User: The target is a peptidase A2 domain-containing protein from Clostridium.

Target sequence: MSINLSLRDGIPFITAEFINDNNKIFTKNILIDTGAGSSILSSNIAIEIGLTPGPNDVINRVRGVGGYEFVYQKSIDKIKISDTEVCDFTIEVGDMDYGFDIDGILGTDFLRASKAIIDMNKLMIRFKNNVSEDVE

Starting nanobody, numbered sequentially: EVQLVESGGGLVQPGGSLRLSCVGSGRITSRTSMGWYRQAPGQEPEFLARILSIGITLYADSVKGRFTISRDLAKSTVYLQMDYLKPEDTAVYYCNAQSRREGFDAWGQGTQVTVSS

Computed backbone of the complex, before any changes:
């Protein structure tokens, strides 16, 4: 199943659902970035689904849009794009207040975990997800 | 222009406490991220604590449970409460304020904290 990428100023965006602690939030403001090694969710989105800093969280500096950002790592229960789900994913959370609409970045860690195939000619993404429930 | 002025440093005995203040001026808002670093002689700067734009606080492992960051939005001031100080906390402490929206990354001149053994 292929999903359209939305270009904003030449940058590809997608709608994704983030699910944690029985809370969920949809956003169309997720940037697909093959140049990012890690995925990040904006802190204002993350706290609404219970991804708040805890005493044992790892603090990192990662390269954001306008420079390095401080982030904390969390395990999110699920990230969903259309029918594709990635569960128990390690995501980073930090500020994304850049003056334009962005709620997160899905980097190569997510793209590899979801088995993503990006078609820049058609501006589409699909996920190689072979779930078989033949008996059930 | 954003300017930051740290204060509250000084000499303290091991086990003691200090409260650092950093007063900001200029384009600092309630959404400005502010934090504290320290640098001992011959060392790279060390991240200590930060308040993110929406008020989330982050702490380095080396200071969790001993240091507390807070802010007074009306005074554009961020604080670092330092408890149970150890000789290894001896350093120059720097305040940083950052806003990607307003386009600045500003540092104070630093304040010396000395914990005598």
């Amino acid at each position: 199943m292929s999903i359209n990428l939305s270009l904003r100023d030449g940058i590809p965006f997608i709608t994704a659902e983030f699910i944690n602690d029985n809370n969920k939030i949809f956003t169309k403001n997720i940037l697909i970035d093959t140049g990012a090694g890690s995925s990040i969710l904006s802190s204002n989105i993350a706290i609404e689904i219970g991804l708040t800093p805890g005493p044992n969280d790892v603090i990192n500096r990662v390269r954001g849009v306008g420079g390095y950002e401080f982030v904390y790592q969390k395990s999110i229960d699920k990230i969903k794009i259309s029918d594709t789900e990635v569960c128990d994913f390690t995501i980073e959370v930090g500020d994304m207040d850049y003056g334009f609409d962005i709620d997160g970045i899905l980097g190569t860690d997510f793209l590899r975990a979801s088995k993503a195939i990006i078609d820049m000619n058609k501006l589409m993404i699909r996920f190689k997800n072979n779930v078989s429930e033949d008996v059930e | 222009e954003v300017q930051l002025v740290e204060s509250g440093g000084g000499l303290v005995q091991p086990g003691g406490s200090l409260r650092l203040s950093c007063v900001g001026s200029g384009r600092i808002t309630s959404r400005t991220s502010m934090g504290w670093y320290r640098q001992a002689p011959g060392q790279e700067p060390e991240f200590l604590a930060r308040i993110l734009s929406i008020g989330i606080t982050l702490y380095a492992d080396s200071v969790k449970g001993r240091f507390t960051i807070s802010r007074d939005l009306a005074k554009s001031t961020v604080y670092l409460q330092m408890d149970y100080l150890k000789p290894e906390d001896t350093a120059v402490y720097y305040c940083n304020a950052q806003s990607r929206r307003e386009g600045f990354d500003a540092w104070g001149q630093g304040t010396q904290v000395t914990v005598s053994s």

Advisor: Every structure and outcome here is a model's prediction, plausible but unverified by experiment.

User: With the starting nanobody as the template, would glutamate in place of its Arg31 (CDR1) and lysine in place of Ile54 (CDR2) make it bind better or worse?

Advisor: Worse, by prediction. Neither version can be placed reliably on the target, so contacts offer no explanation.

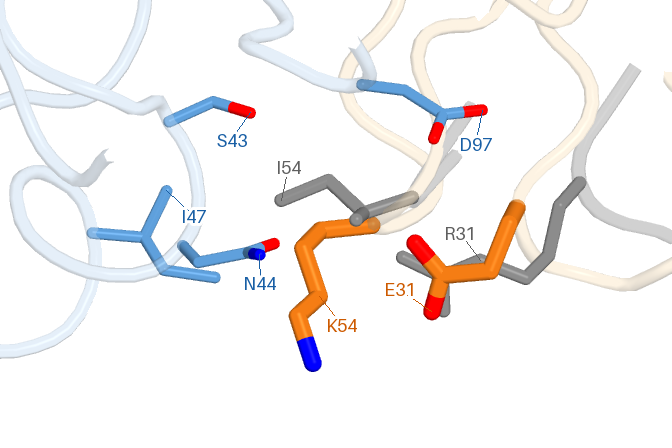
Glu31 and Lys54 with target Ser43, Asn44, Ile47 and Asp97; close-ups show old side chains gray, new ones orange and target residues blue. Here and below, any dashes link polar atoms that lie close in one sampled model; the text goes by what most predictions agree on, which may be fewer bonds.

User: Does phenylalanine in place of Leu52, in CDR2, hurt or help?

Advisor: It is predicted to hurt. The binding position remains too uncertain to say why.

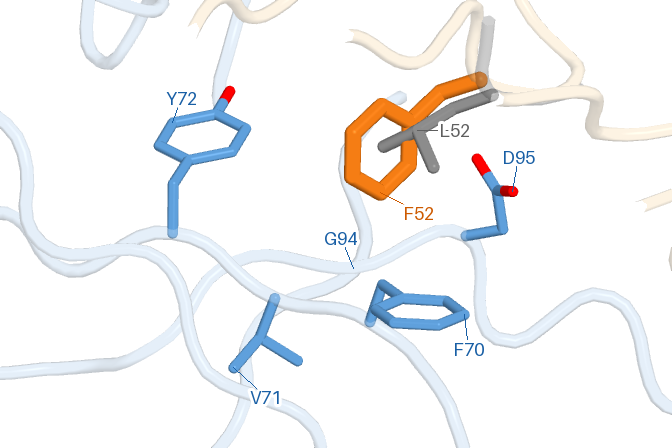
Phenylalanine in place of Leu52, with target Phe70, Tyr72 and Asp95.

User: Would arginine in place of Ser53, in CDR2, tighten or loosen the grip?

Advisor: Tighten it, the model says, and a credible complex emerges. Arg53 hydrogen-bonds to the target's Asn44 and Asp95 and lies against Asp95 and Asp97. A long, positive side chain probably suits this acidic loop. This becomes the template.

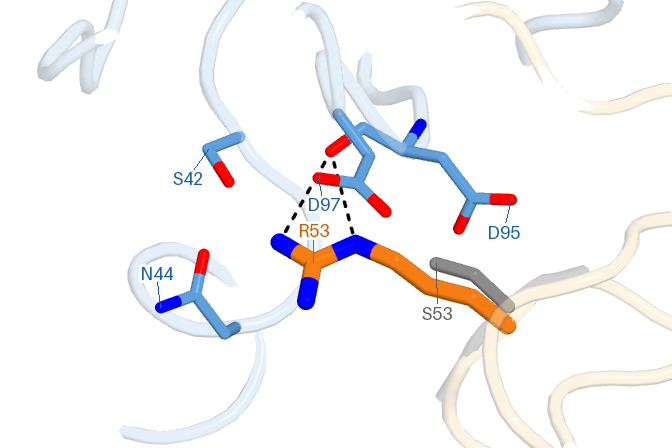
Arginine in place of Ser53, with target Asn44, Asp95 and Asp97.

User: Is isoleucine in place of Leu58, also in CDR2, better or worse?

Advisor: Far worse, as modelled. Leucine nestles against the target's hydrophobic Pro53, Ile59 and Tyr72. With isoleucine, which branches nearer the backbone, the binding position becomes uncertain again.

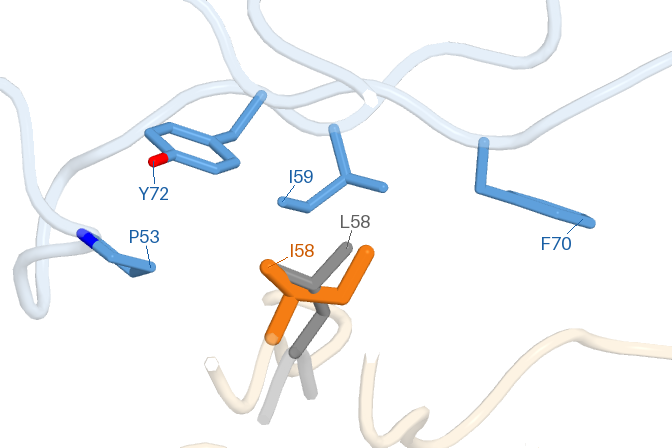
Isoleucine in place of Leu58, with target Pro53, Ile59, Phe70 and Tyr72.

User: Does glutamine in place of Arg100, in CDR3, hurt or help?

Advisor: It should help. Arginine touches the target's Gly67 and Tyr98 and hydrogen-bonds to the Gly66 backbone. Glutamine extends the bonding to the Val65 and Gly67 backbone and to Glu69; its amide seems suited to this exposed, glycine-rich loop. Binder Asp105 also gains a salt bridge with target Arg61. Gln100 joins the template.

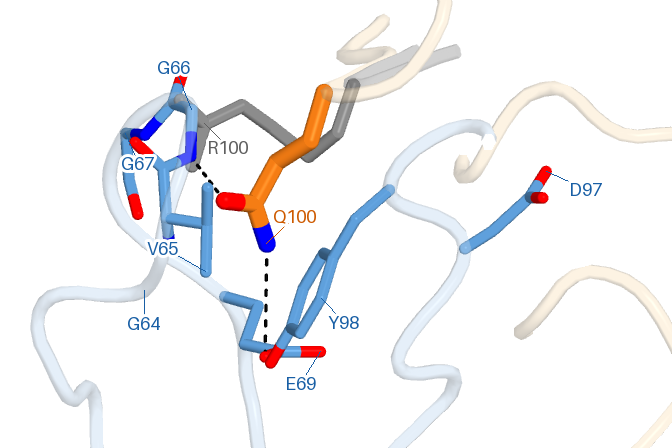
Glutamine in place of Arg100, with target Val65, Gly66, Gly67, Glu69 and Tyr98.

User: On this template, would phenylalanine in place of Leu52 tighten or loosen the grip?

Advisor: Loosen it, by prediction. Leucine touches the target's Asp95, and the ring additionally reaches Phe70 and Tyr72. That extra contact leaves the loss unexplained.

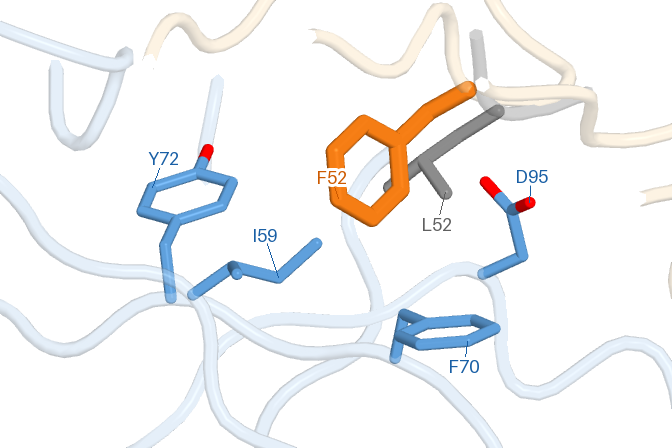
Phenylalanine in place of Leu52, with target Phe70, Tyr72 and Asp95.

User: And is isoleucine in place of Leu58 better or worse here?

Advisor: Much worse, the model says. It keeps the target's Pro53, Ile59 and Tyr72 and adds Phe70, so the contacts don't account for the drop.

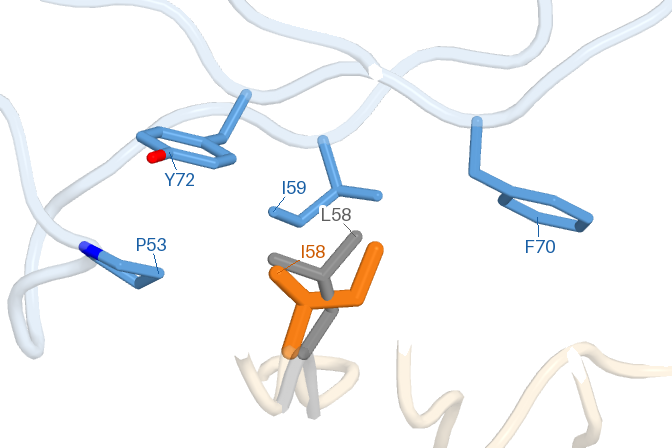
Isoleucine in place of Leu58, with target Pro53, Ile59, Phe70 and Tyr72.

User: Does phenylalanine in place of Leu52, together with asparagine in place of Ile54, hurt or help?

Advisor: The pair is predicted to help. Ile54 rests against the target's Ser43, Asn44 and Ile47, whereas Asn54 hydrogen-bonds to Ser43 and Asn44, plausibly a better match for these polar helix residues. The ring now lies against target Ser43, Gly94 and Asp95, though the Asp105 salt bridge disappears. Phe52 alone fared worse, so asparagine probably contributes, by itself or by reseating the ring. Both swaps enter the template.

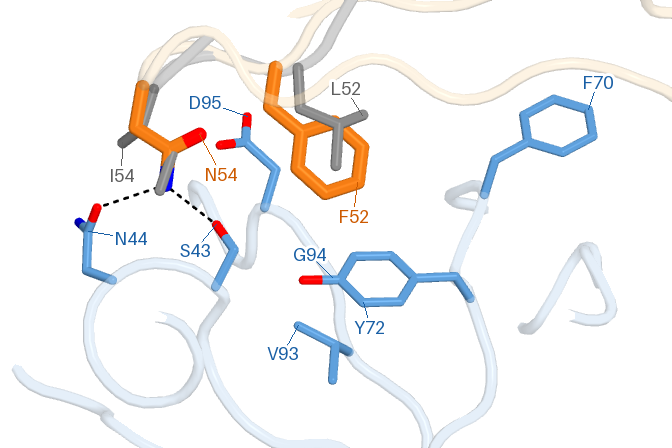
Phe52 and Asn54 with target Ser43, Asn44, Gly94 and Asp95.

User: Would serine in place of Arg50, in CDR2, plus phenylalanine in place of Leu58 tighten or loosen the grip?

Advisor: Loosen it greatly, as modelled. Either residue at 50 only grazes the target's Phe70, and Phe58 meets the same hydrophobic patch as leucine. The ring may be too bulky, but neither swap can be singled out.

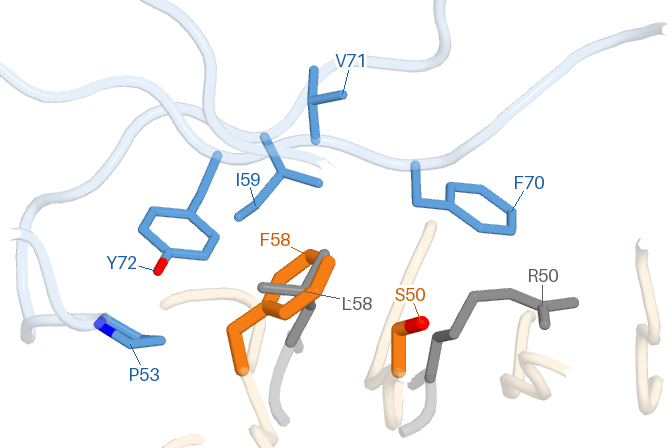
Ser50 and Phe58 with target Pro53, Ile59, Phe70, Val71 and Tyr72.

User: Is leucine in place of Phe52, with serine in place of Arg53, better or worse?

Advisor: Far worse, by prediction. Leucine loses the target's Ser43 and Gly94. Serine still hydrogen-bonds to Asp95, but cannot make the salt bridges that arginine forms in this template with Asp95 and Asp97. Both losses may matter.

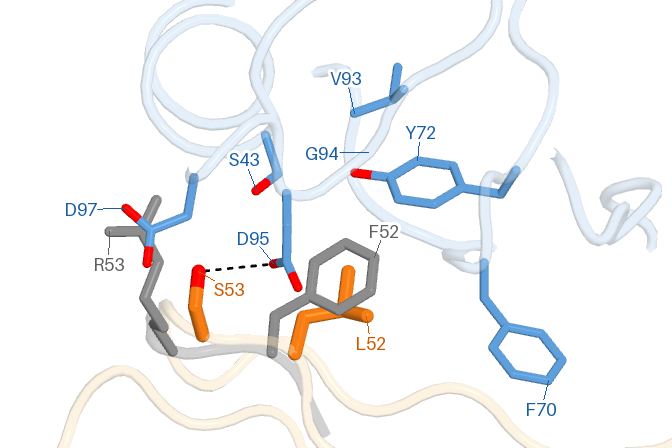
Leu52 and Ser53 with target Ser43, Gly94, Asp95 and Asp97.

User: Does tryptophan in place of Arg50, with tyrosine in place of Gln100, hurt or help?

Advisor: Neither, likely. Tryptophan makes fuller contact with the target's Phe70, and tyrosine spreads across the glycine-rich loop, bonding to the Gly67, Tyr68 and Glu69 backbone. Meanwhile binder Gln98 loses its bond to target Tyr68. Gains and losses may cancel, and the template stands.

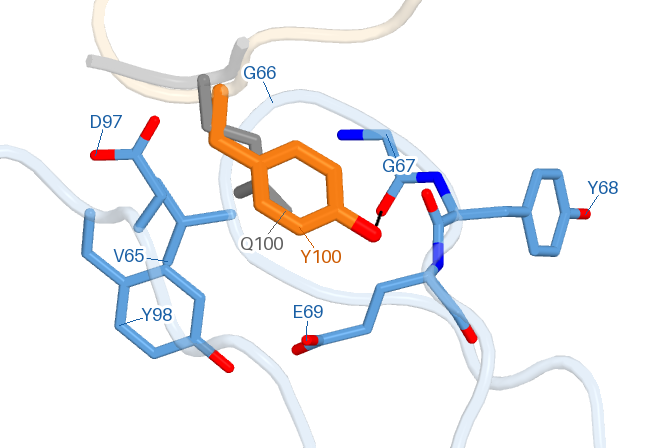
Tyrosine in place of Gln100, with target Gly67, Tyr68, Glu69 and Tyr98.

User: Would serine in place of Arg53 and lysine in place of Gln100 tighten or loosen the grip?

Advisor: The prediction is a looser grip. Serine again forfeits the salt bridges to the target's Asp95 and Asp97, a plausible cause. Lysine also trades glutamine's bonds to the Gly66 and Gly67 backbone for bonding at Tyr68, so blame is uncertain.

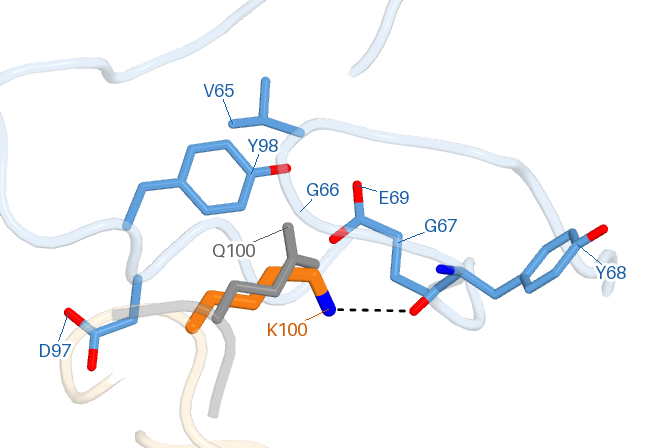
Lysine in place of Gln100, with target Gly66, Gly67, Tyr68 and Tyr98.

User: Is tyrosine in place of Thr57, in CDR2, better or worse?

Advisor: Much worse, as computed. Both residues merely brush the target's Pro53, but neighboring binder Leu58 loses contact with target Ile59. The ring may disturb how CDR2 sits, and a new salt bridge from binder Arg31 to target Asp97 doesn't compensate.

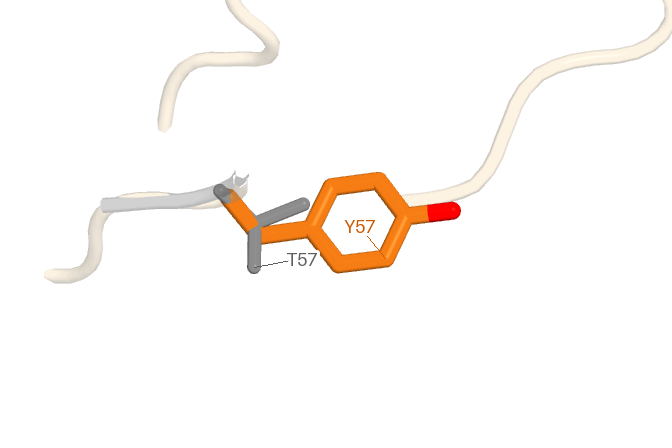
Tyrosine in place of Thr57, with no target residue close enough to be drawn.

User: Does glutamate in place of Ser99, in CDR3, hurt or help?

Advisor: It is expected to hurt badly. Serine hydrogen-bonds to the target's Asp97, whereas glutamate puts a negative charge beside it, probably causing repulsion. Binder Gln100 also loses its bond to the target's Gly66 backbone.

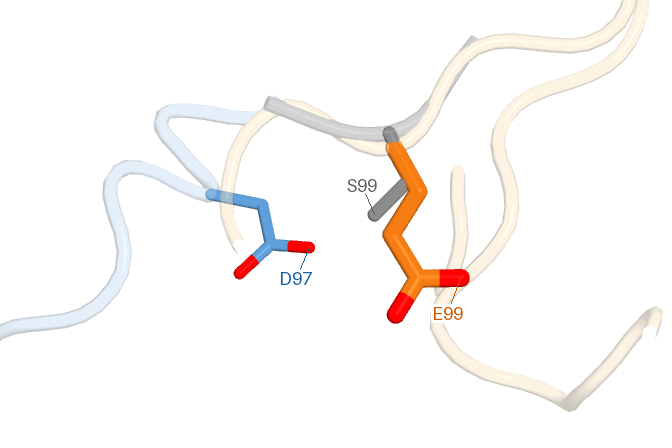
Glutamate in place of Ser99, with target Asp97.

User: Would leucine in place of Arg53, with threonine in place of Ile56 in CDR2, tighten or loosen the grip?

Advisor: Loosen it sharply, the model says. Leucine still touches the target's Asp95 and Asp97 but has no charge to pair with them. Ile56 spans target Ile47, Pro53 and Tyr72, while the smaller, polar threonine keeps only Pro53. Either swap could be responsible.

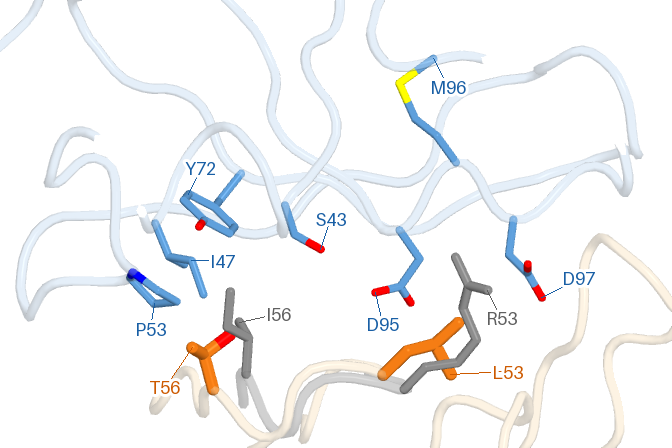
Leu53 and Thr56 with target Ile47, Pro53, Tyr72, Asp95 and Asp97.

User: Is isoleucine in place of Leu58, with lysine in place of Gln100, better or worse?

Advisor: Better, by prediction, and both join the template. Isoleucine holds the target's Pro53, Ile59, Phe70 and Tyr72, dropping Val71, while binder Phe52 gains Tyr72. Lysine keeps the bond to the target's Gly66 backbone, lets go of Gly67 and bonds to Asp97 through its own backbone. Its charge may suit these acidic surroundings. Ile58 fared poorly on earlier templates, so context seems to matter, and neither swap earns sole credit.

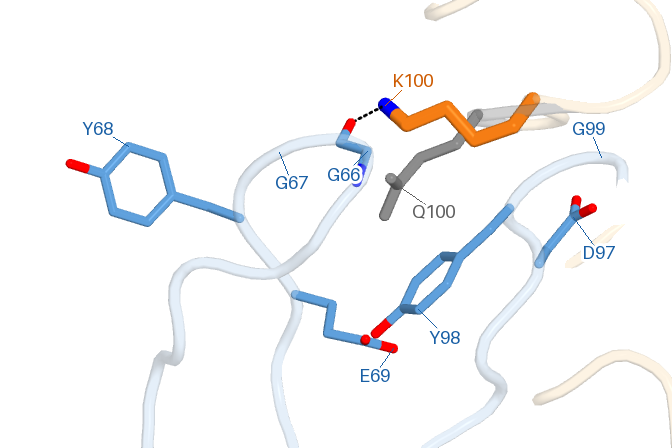
Lysine in place of Gln100, with target Gly66, Asp97 and Tyr98.

User: Does valine in place of Ile58 hurt or help?

Advisor: It is predicted to hurt greatly. One carbon shorter, valine keeps the target's Ile59 and Tyr72 but loses Pro53 and Phe70, probably leaving the patch underfilled. Binder Phe52 also loses target Tyr72.

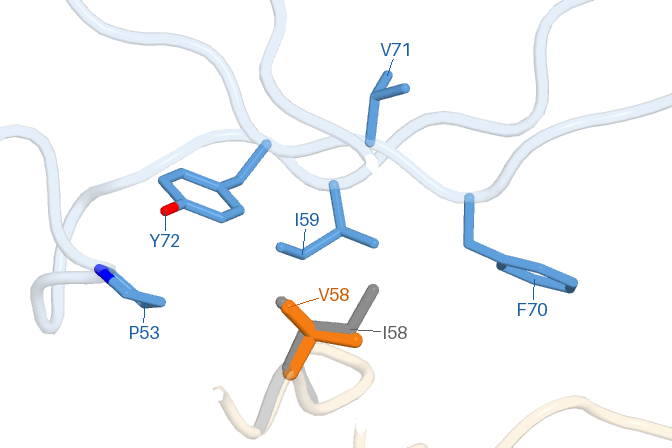
Valine in place of Ile58, with target Pro53, Ile59, Phe70 and Tyr72.

User: Would serine in place of Phe52 and glutamine in place of Ile56 tighten or loosen the grip?

Advisor: Loosen it severely, as modelled, leaving no dependable binding position. In the template, Phe52 covers the target's Ser43, Tyr72, Gly94 and Asp95, and Ile56 covers Ile47 and Pro53. Making both polar probably removes too much hydrophobic contact.

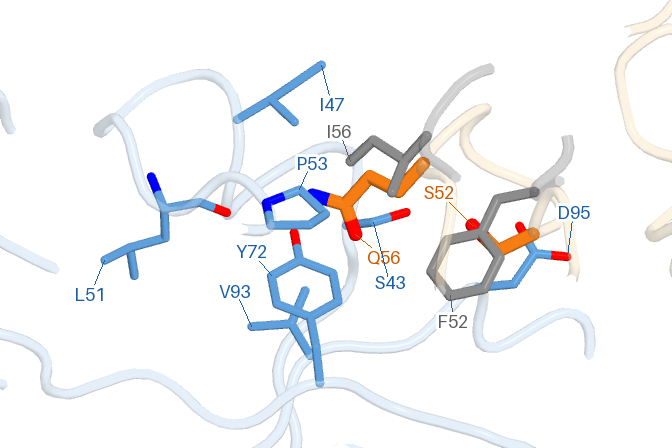
Ser52 and Gln56 laid onto the template's pose, with target Ser43, Ile47, Pro53, Tyr72 and Asp95.

User: Which design comes out best overall?

Advisor: The one carrying Phe52, Arg53, Asn54, Ile58 and Lys100. It is predicted to bind far better than the start, with a confidently modelled interface.

Final sequence: EVQLVESGGGLVQPGGSLRLSCVGSGRITSRTSMGWYRQAPGQEPEFLARIFRNGITIYADSVKGRFTISRDLAKSTVYLQMDYLKPEDTAVYYCNAQSKREGFDAWGQGTQVTVSS

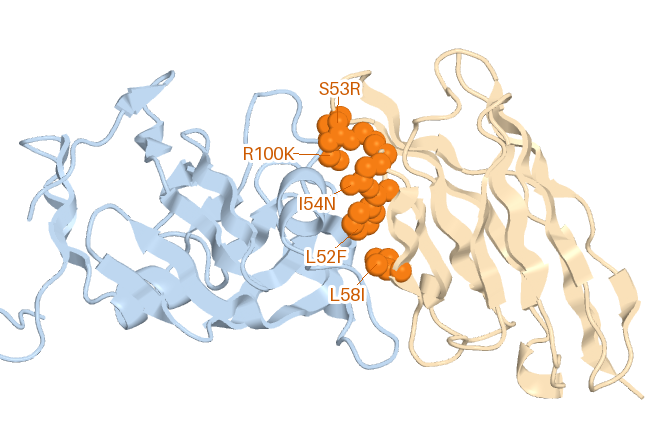
The final complex, with the target pale blue, the binder pale orange and the changed side chains as orange spheres.

User: What does this target want from a binder?

Advisor: The predictions favor an interface led by CDR2: arginine at 53 for the target's Asp95 and Asp97, and asparagine at 54 for Ser43 and Asn44, paired with phenylalanine at 52. They favor mid-sized hydrophobic side chains at 56, against target Ile47 and Pro53, and at 58, against Pro53, Ile59, Phe70 and Tyr72. There, leucine or isoleucine is preferred depending on the surrounding sequence.

In CDR3, they favor serine at 99 and, at 100, a residue that bonds to the target's glycine-rich backbone, such as glutamine or, alongside Ile58, lysine. The binder's framework adds Tyr37 and Phe47 against target Phe70, and Lys64 bonding to the backbone of target Pro55 and Asp57.

They disfavor negative charge at 99, tyrosine at 57, valine at 58, and the combinations that remove the charge at 53 or make 56 polar.